# Reshaping a minibinder for the acetolactate synthase small subunit

A glycine, tucked behind a proline where a loop turns into a helix, marks this site on the acetolactate synthase small subunit. With no side chain of its own, it leaves the neighboring backbone open to approach.

The target sequence is: MRHIISLLLENEPGALSRVVGLFSQRNYNIESLTVAATEDPTLSRLTLTTIGKDDVIEQITKNLNKLIEVVKLVDLSESAHIERELMLIKVKASGAQRAEVKRTTDIFRGQIVDVTPSIYTIQLTGTADKLDSFIQAIGTAAVIEVVRSGATGLSRGDKVLNV

The starting minibinder, 67 residues long, is: GPPYAATLNLSLLDGPFDVEPIGLDVRGNKLLAENLISLLEFVRDHPKTRPEVKAKAQAMIDEIRRQ

Every structure and outcome here comes from prediction, and nothing has been measured. Each variant is built from the best design so far, the incumbent, and compared with it. Substitutions are always in the binder.

## L13->Q, I22->S and L32->T

With L13->Q, I22->S and L32->T, the variant scores below the starting design. Two loop positions and one helix position trade hydrophobic side chains for polar ones. Neither design is placed reliably on the target, so contacts cannot explain the drop.

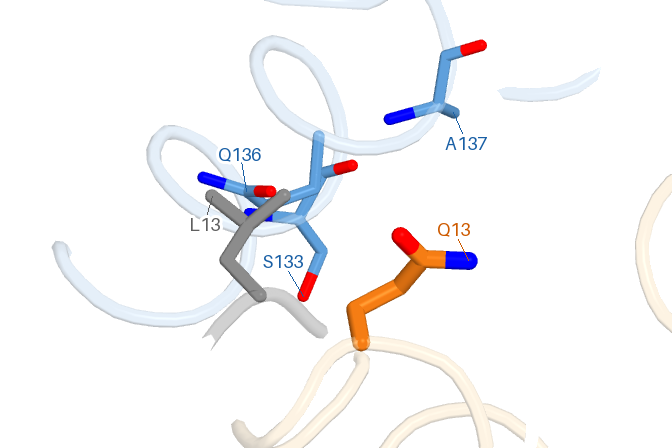
L13->Q is shown with the old binder laid onto the new pose, the old side chain in gray, the new one in orange and target S133, Q136 and A137 in blue. The close-ups each come from a single predicted structure, whose polar contacts are dashed; only those that persist from model to model count as bonds in the text.

## A5->V, L31->P and H46->Y

Combining A5->V, L31->P and H46->Y leaves the score about level. Positions 5 and 46 lie in loops, while the proline enters the helix. The binding arrangement remains uncertain, and the starting design stays the incumbent.

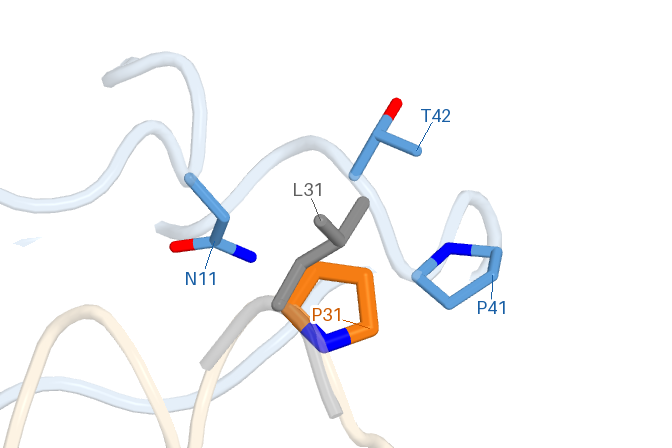
L31->P is shown with target N11, P41 and T42.

## Y4->R

The predicted effect of Y4->R is large and positive. The binder now has a credible position on the target, although the new loop arginine only grazes target A37. So slight a contact does not explain so large a gain. This variant becomes the incumbent.

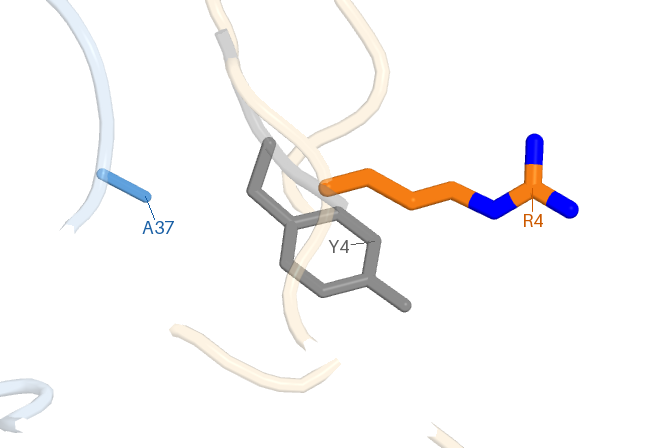
Y4->R is shown with target A37.

## T7->L

T7->L gives a better predicted binder and is carried forward. In the binder's first strand, threonine rests against target V35 and A36, whereas leucine makes a backbone-to-backbone hydrogen bond with V35. The side chain takes no part in that bond, so it probably helps by altering how the strand lies. Elsewhere, binder N9 and F17 gain packing against target T34 and S24 respectively, and binder N29 gains a hydrogen bond to the backbone of target P41.

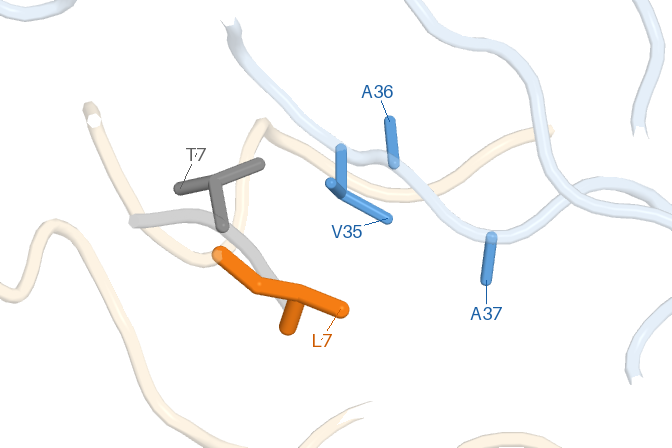
T7->L is shown with target V35, A36 and A37.

## L7->V, L10->V and I22->R

The variant carrying L7->V, L10->V and I22->R scores far below the incumbent. Binder V7 touches target T34 but lacks the backbone bond to V35. Binder L10 nestles against target V20 and I30 and pairs its backbone with L33, while the shorter valine only skims them. In a loop, R22 keeps the contact with target S149 and adds packing and a hydrogen bond at R148.

Binder N29 also loses its bond to target P41, and binder L32 leaves target N11. Disrupted strand pairing is a plausible cause, though no substitution is tested alone.

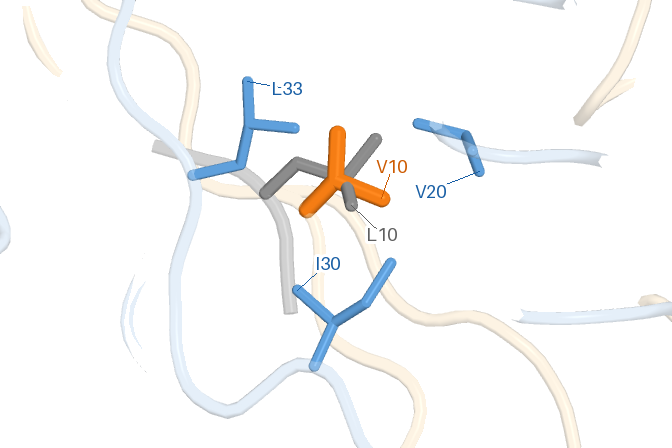
L10->V is shown with target V20, I30 and L33.

## L12->F

L12->F is expected to make a much weaker binder. Like leucine, phenylalanine lies against target S24 and I30 and pairs its backbone with I30. The losses come farther along the strand: binder L7 gives up its bond to target V35, and binder N9 loses both its bond to target S32 and its packing on T34. The larger ring may fit only by displacing the rest of the strand.

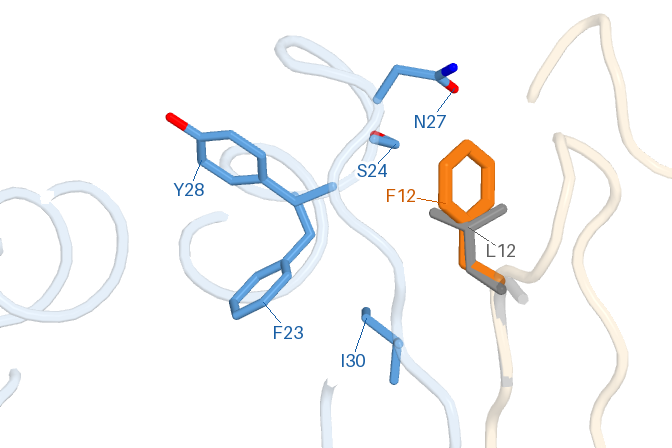
L12->F is shown with target F23, S24, N27, Y28 and I30.

## A6->S

A6->S has a strongly negative predicted effect. The loop alanine only brushes target T34, V35 and A36, yet adding a hydroxyl leaves the binder without a dependable placement. These light contacts do not account for such sensitivity.

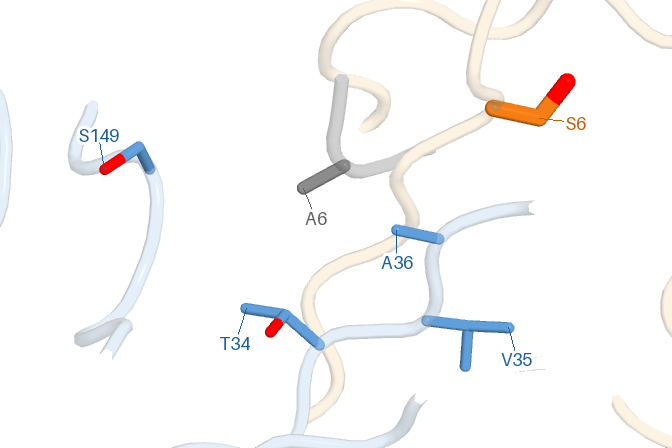
A6->S is shown with target T34, V35, A36 and S149, the variant laid onto the earlier design's pose.

## N29->T

N29->T is inferior by the score. The binder's loop asparagine sits against target P41 and hydrogen-bonds to its backbone, while threonine, perhaps too short to do either, just reaches target A37. Binder L32 and N35 both lose packing against target N11. New bonds from N35 to the backbone of target N11 and E12 evidently do not compensate.

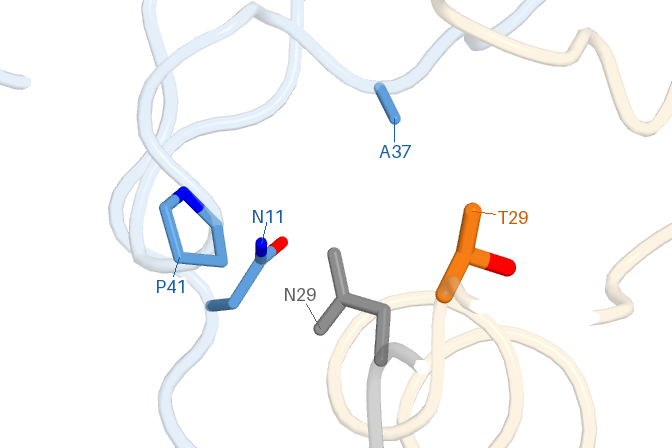
N29->T is shown with target N11, A37 and P41.

## N29->I, N35->E and F42->Y

Together, N29->I, N35->E and F42->Y give a far poorer predicted binder, with no trustworthy arrangement on the target. Isoleucine cannot supply the side-chain bond to target P41. In the incumbent's helix, N35 contacts target N11 and L16 and bonds to the backbone of G14, A15 and L16, while binder F42 covers target S17, V20 and G21. Glutamate's length or tyrosine's hydroxyl could disturb these fits, but the effects cannot be separated.

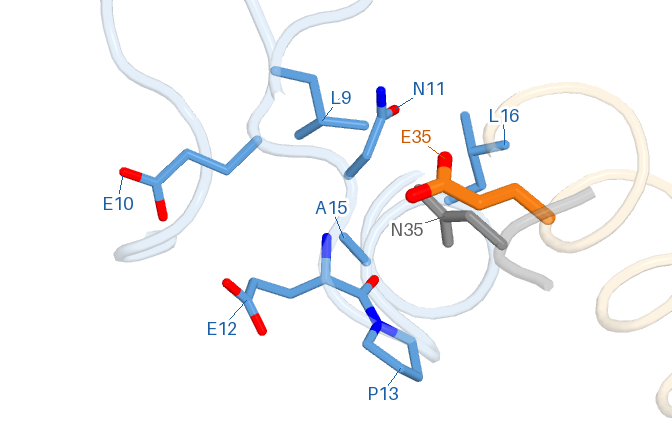
N35->E is shown with target L9 through P13, A15 and L16, the variant laid onto the earlier design's pose.

## R4->A

R4->A scores below the incumbent. Arginine by now rests against target A37, whereas alanine makes no lasting contact. Binder L7 exchanges its bond to target V35 for packing on T34, and binder N9 loses its hold on target S32 and T34. Arginine outscores both tyrosine and alanine here, possibly because it helps position the nearby strand.

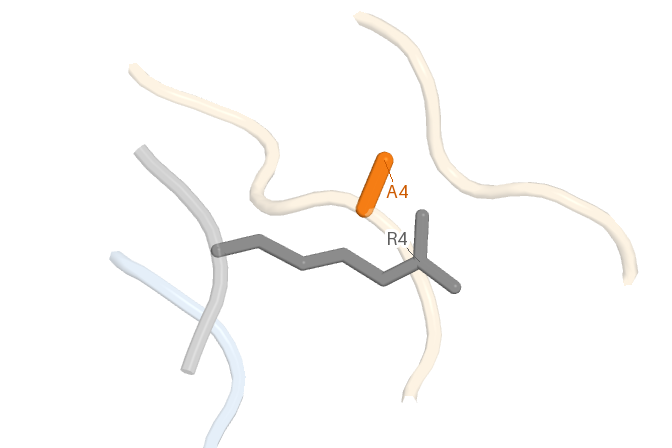
R4->A is shown with the old binder laid onto the new pose and no target residue near enough to draw.

## L8->M, L12->D and I22->T

The combined predicted effect of L8->M, L12->D and I22->T is negative. Strand position 8 goes from glancing contact to a backbone bond with target V35. Binder D12 keeps its pairing with target I30, adds a side-chain bond to that backbone, and trades contact with target S24 for N29. Binder T22 still meets target S149.

Binder P3 gains contact with target T38 and E39, and binder S11 bonds to the backbone of target E31. However, binder L13 and F17 leave target N29 and S24 respectively. The lost packing may outweigh the added hydrogen bonds, which must compete with water.

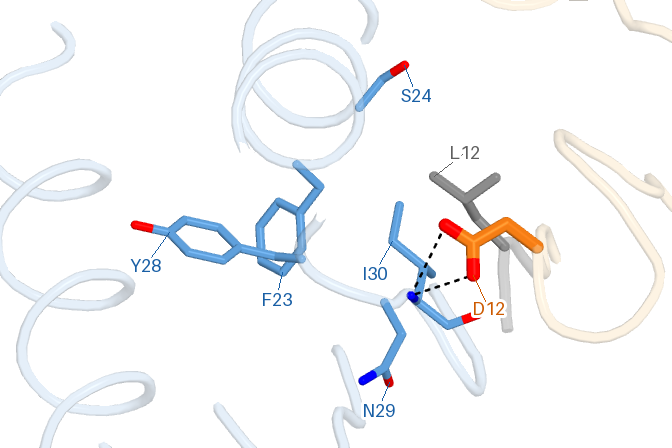
L12->D is shown with target F23, S24, Y28, N29 and I30.

## L13->V

L13->V scores about the same as the incumbent and is not kept. The loop leucine lies against target N29 and E31, while valine only grazes these and I30. That packing therefore seems to contribute little.

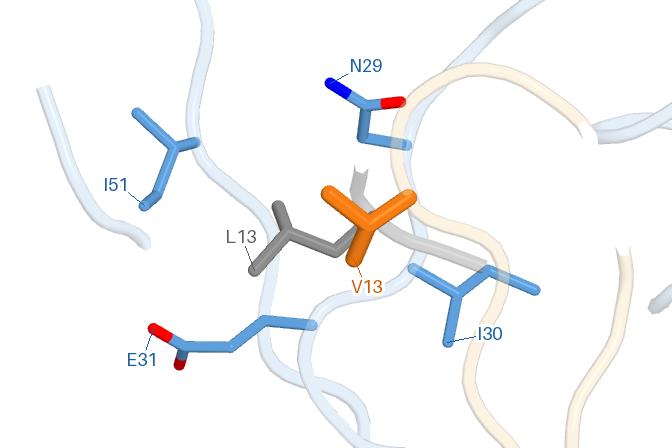
L13->V is shown with target N29, I30, E31 and I51.

## L39->F

With L39->F, predicted binding is far weaker and the binder's position becomes uncertain. The helix leucine fits against target L16 and V20, and its backbone hydrogen-bonds to target S17. Phenylalanine is also hydrophobic, so its bulk and rigid shape are the likelier problem.

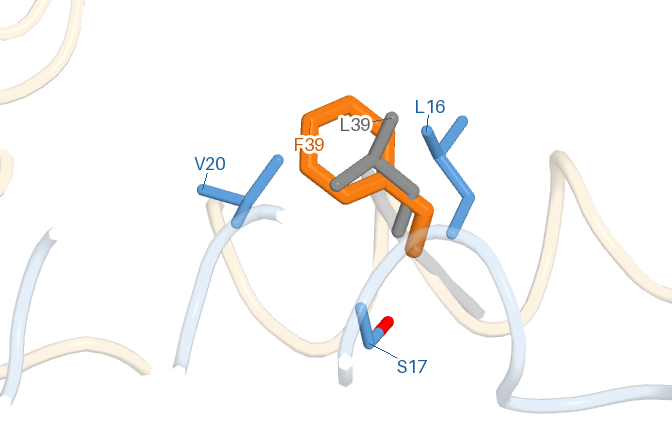
L39->F is shown with target L16, S17 and V20.

## L12->H, N29->Y and E34->Q

The variant with L12->H, N29->Y and E34->Q is far inferior by the score and cannot be placed with confidence. Rings replace both the leucine facing target S24 and I30 and the asparagine bonded to target P41. Helix residue E34 hardly meets target P13 in the incumbent, which suggests, without proving, that the other two substitutions matter more.

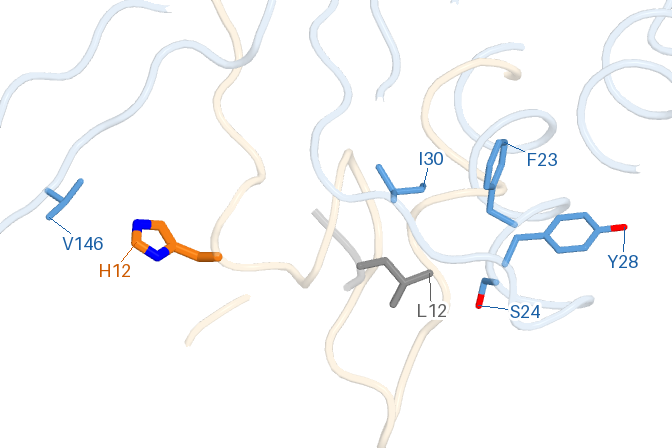
L12->H is shown with target F23, S24, Y28, I30 and V146, the variant laid onto the earlier design's pose.

## L13->K, N35->D and S38->H

The variant with L13->K, N35->D and S38->H is expected to be a stronger binder and becomes the incumbent. Binder K13 drops the contact with target N29 but stays against E31, whose charge is opposite to its own.

Binder D35 retains the bonds to the backbone of target G14, A15 and L16, and its packing shifts from target N11 and L16 to E12, P13, A15 and L16. A helix begins with exposed backbone NH groups and a partial positive charge, so aspartate plausibly suits this spot. Binder H38 keeps its backbone bond to target S17, adds a side-chain bond to it, and settles against target G14.

Binder L31 loses contact with target T42. The gain belongs to the three substitutions together, since none is isolated.

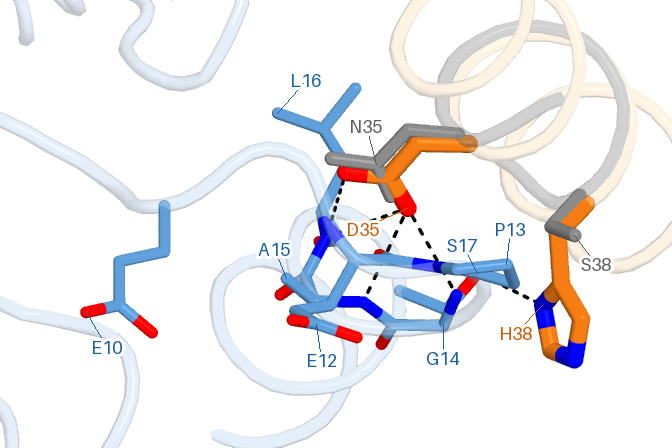
N35->D and S38->H are shown with target E10 and E12 through S17.

## S11->T

The predicted effect of S11->T is roughly neutral. The strand serine scarcely touches target I30 and E31, while threonine, with its extra methyl group, packs against E31. The added contact brings no clear benefit, and serine stays.

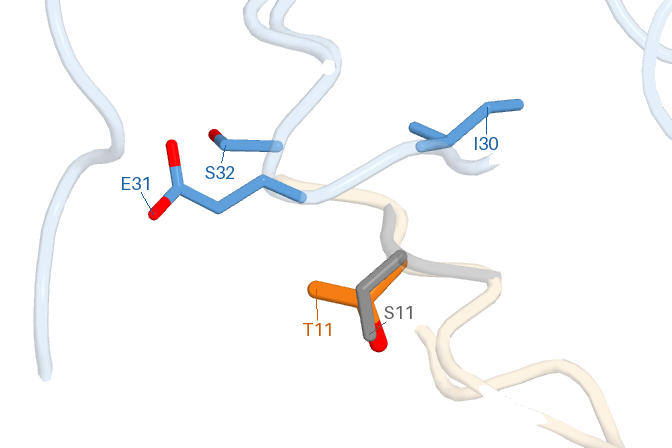
S11->T is shown with target I30, E31 and S32.

## N29->W, L36->W and F42->Y

Introducing N29->W, L36->W and F42->Y puts the score far below the incumbent's and leaves no reliable model of the complex. Tryptophans replace the asparagine bonded to target P41 and the helix leucine beside target L16, so crowding is plausible. Tyrosine again replaces the phenylalanine over target S17, V20 and G21. Both variants containing it fare badly, but each carries other substitutions.

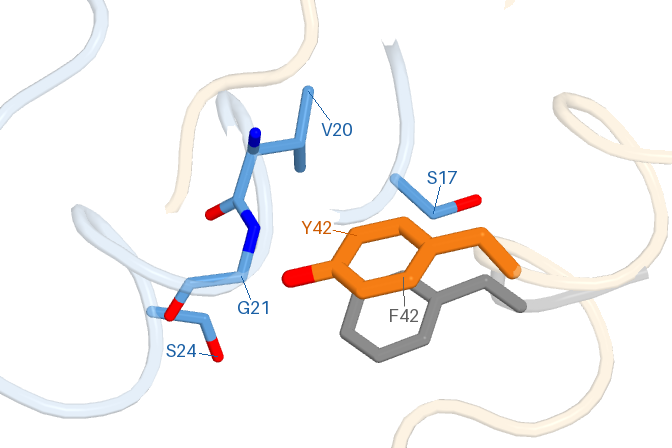
F42->Y is shown with target S17, V20, G21 and S24, the variant laid onto the earlier design's pose.

## The design with Y4->R, T7->L, L13->K, N35->D and S38->H

The best design overall carries these five substitutions. It scores far above the start and has a confidently predicted interface.

Its sequence is: GPPRAALLNLSLKDGPFDVEPIGLDVRGNKLLAEDLIHLLEFVRDHPKTRPEVKAKAQAMIDEIRRQ

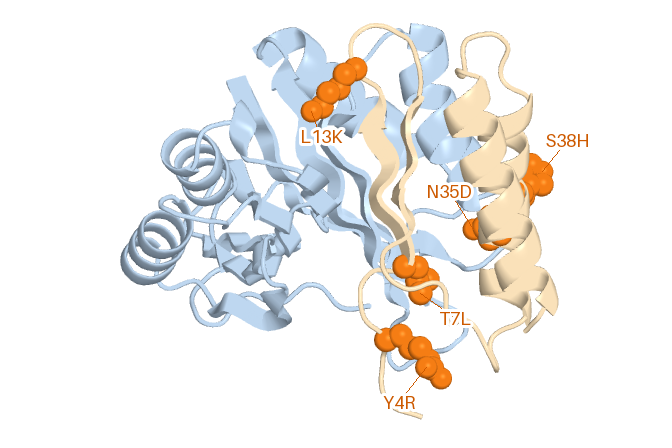
The final complex is shown with the target in pale blue, the binder in pale orange and the side chains that differ from the start as orange spheres.

## What this target wants from a binder

The predictions favor a strand that pairs with the target's backbone, with binder L7, L10 and L12 bonding to target V35, L33 and I30 respectively. Leucine does best among the residues tried at all three, although position 10 changes only in combination. Binder N9 adds bonds to target S32 and R148, and binder F17 covers target V20 and S24. Ahead of the strand, arginine at position 4 and alanine at 6 are preferred despite their sparse contacts.

On the binder's helix, the favored combination has aspartate at 35 facing the backbone around target G14, and histidine at 38 bonding to target S17. Hydrophobic binder residues L36, L39 and F42 cover the patch around target L16 and V20. In the preceding loop, asparagine at 29 is favored, apparently for its reach to target P41.

Binder positions 11 and 13 tolerate modest changes. The predictions argue against phenylalanine at 12 or 39, serine at 6, and replacing R4 or N29. Above all, they disfavor substitutions that loosen the strand pairing, even when the new side chain keeps its own contacts.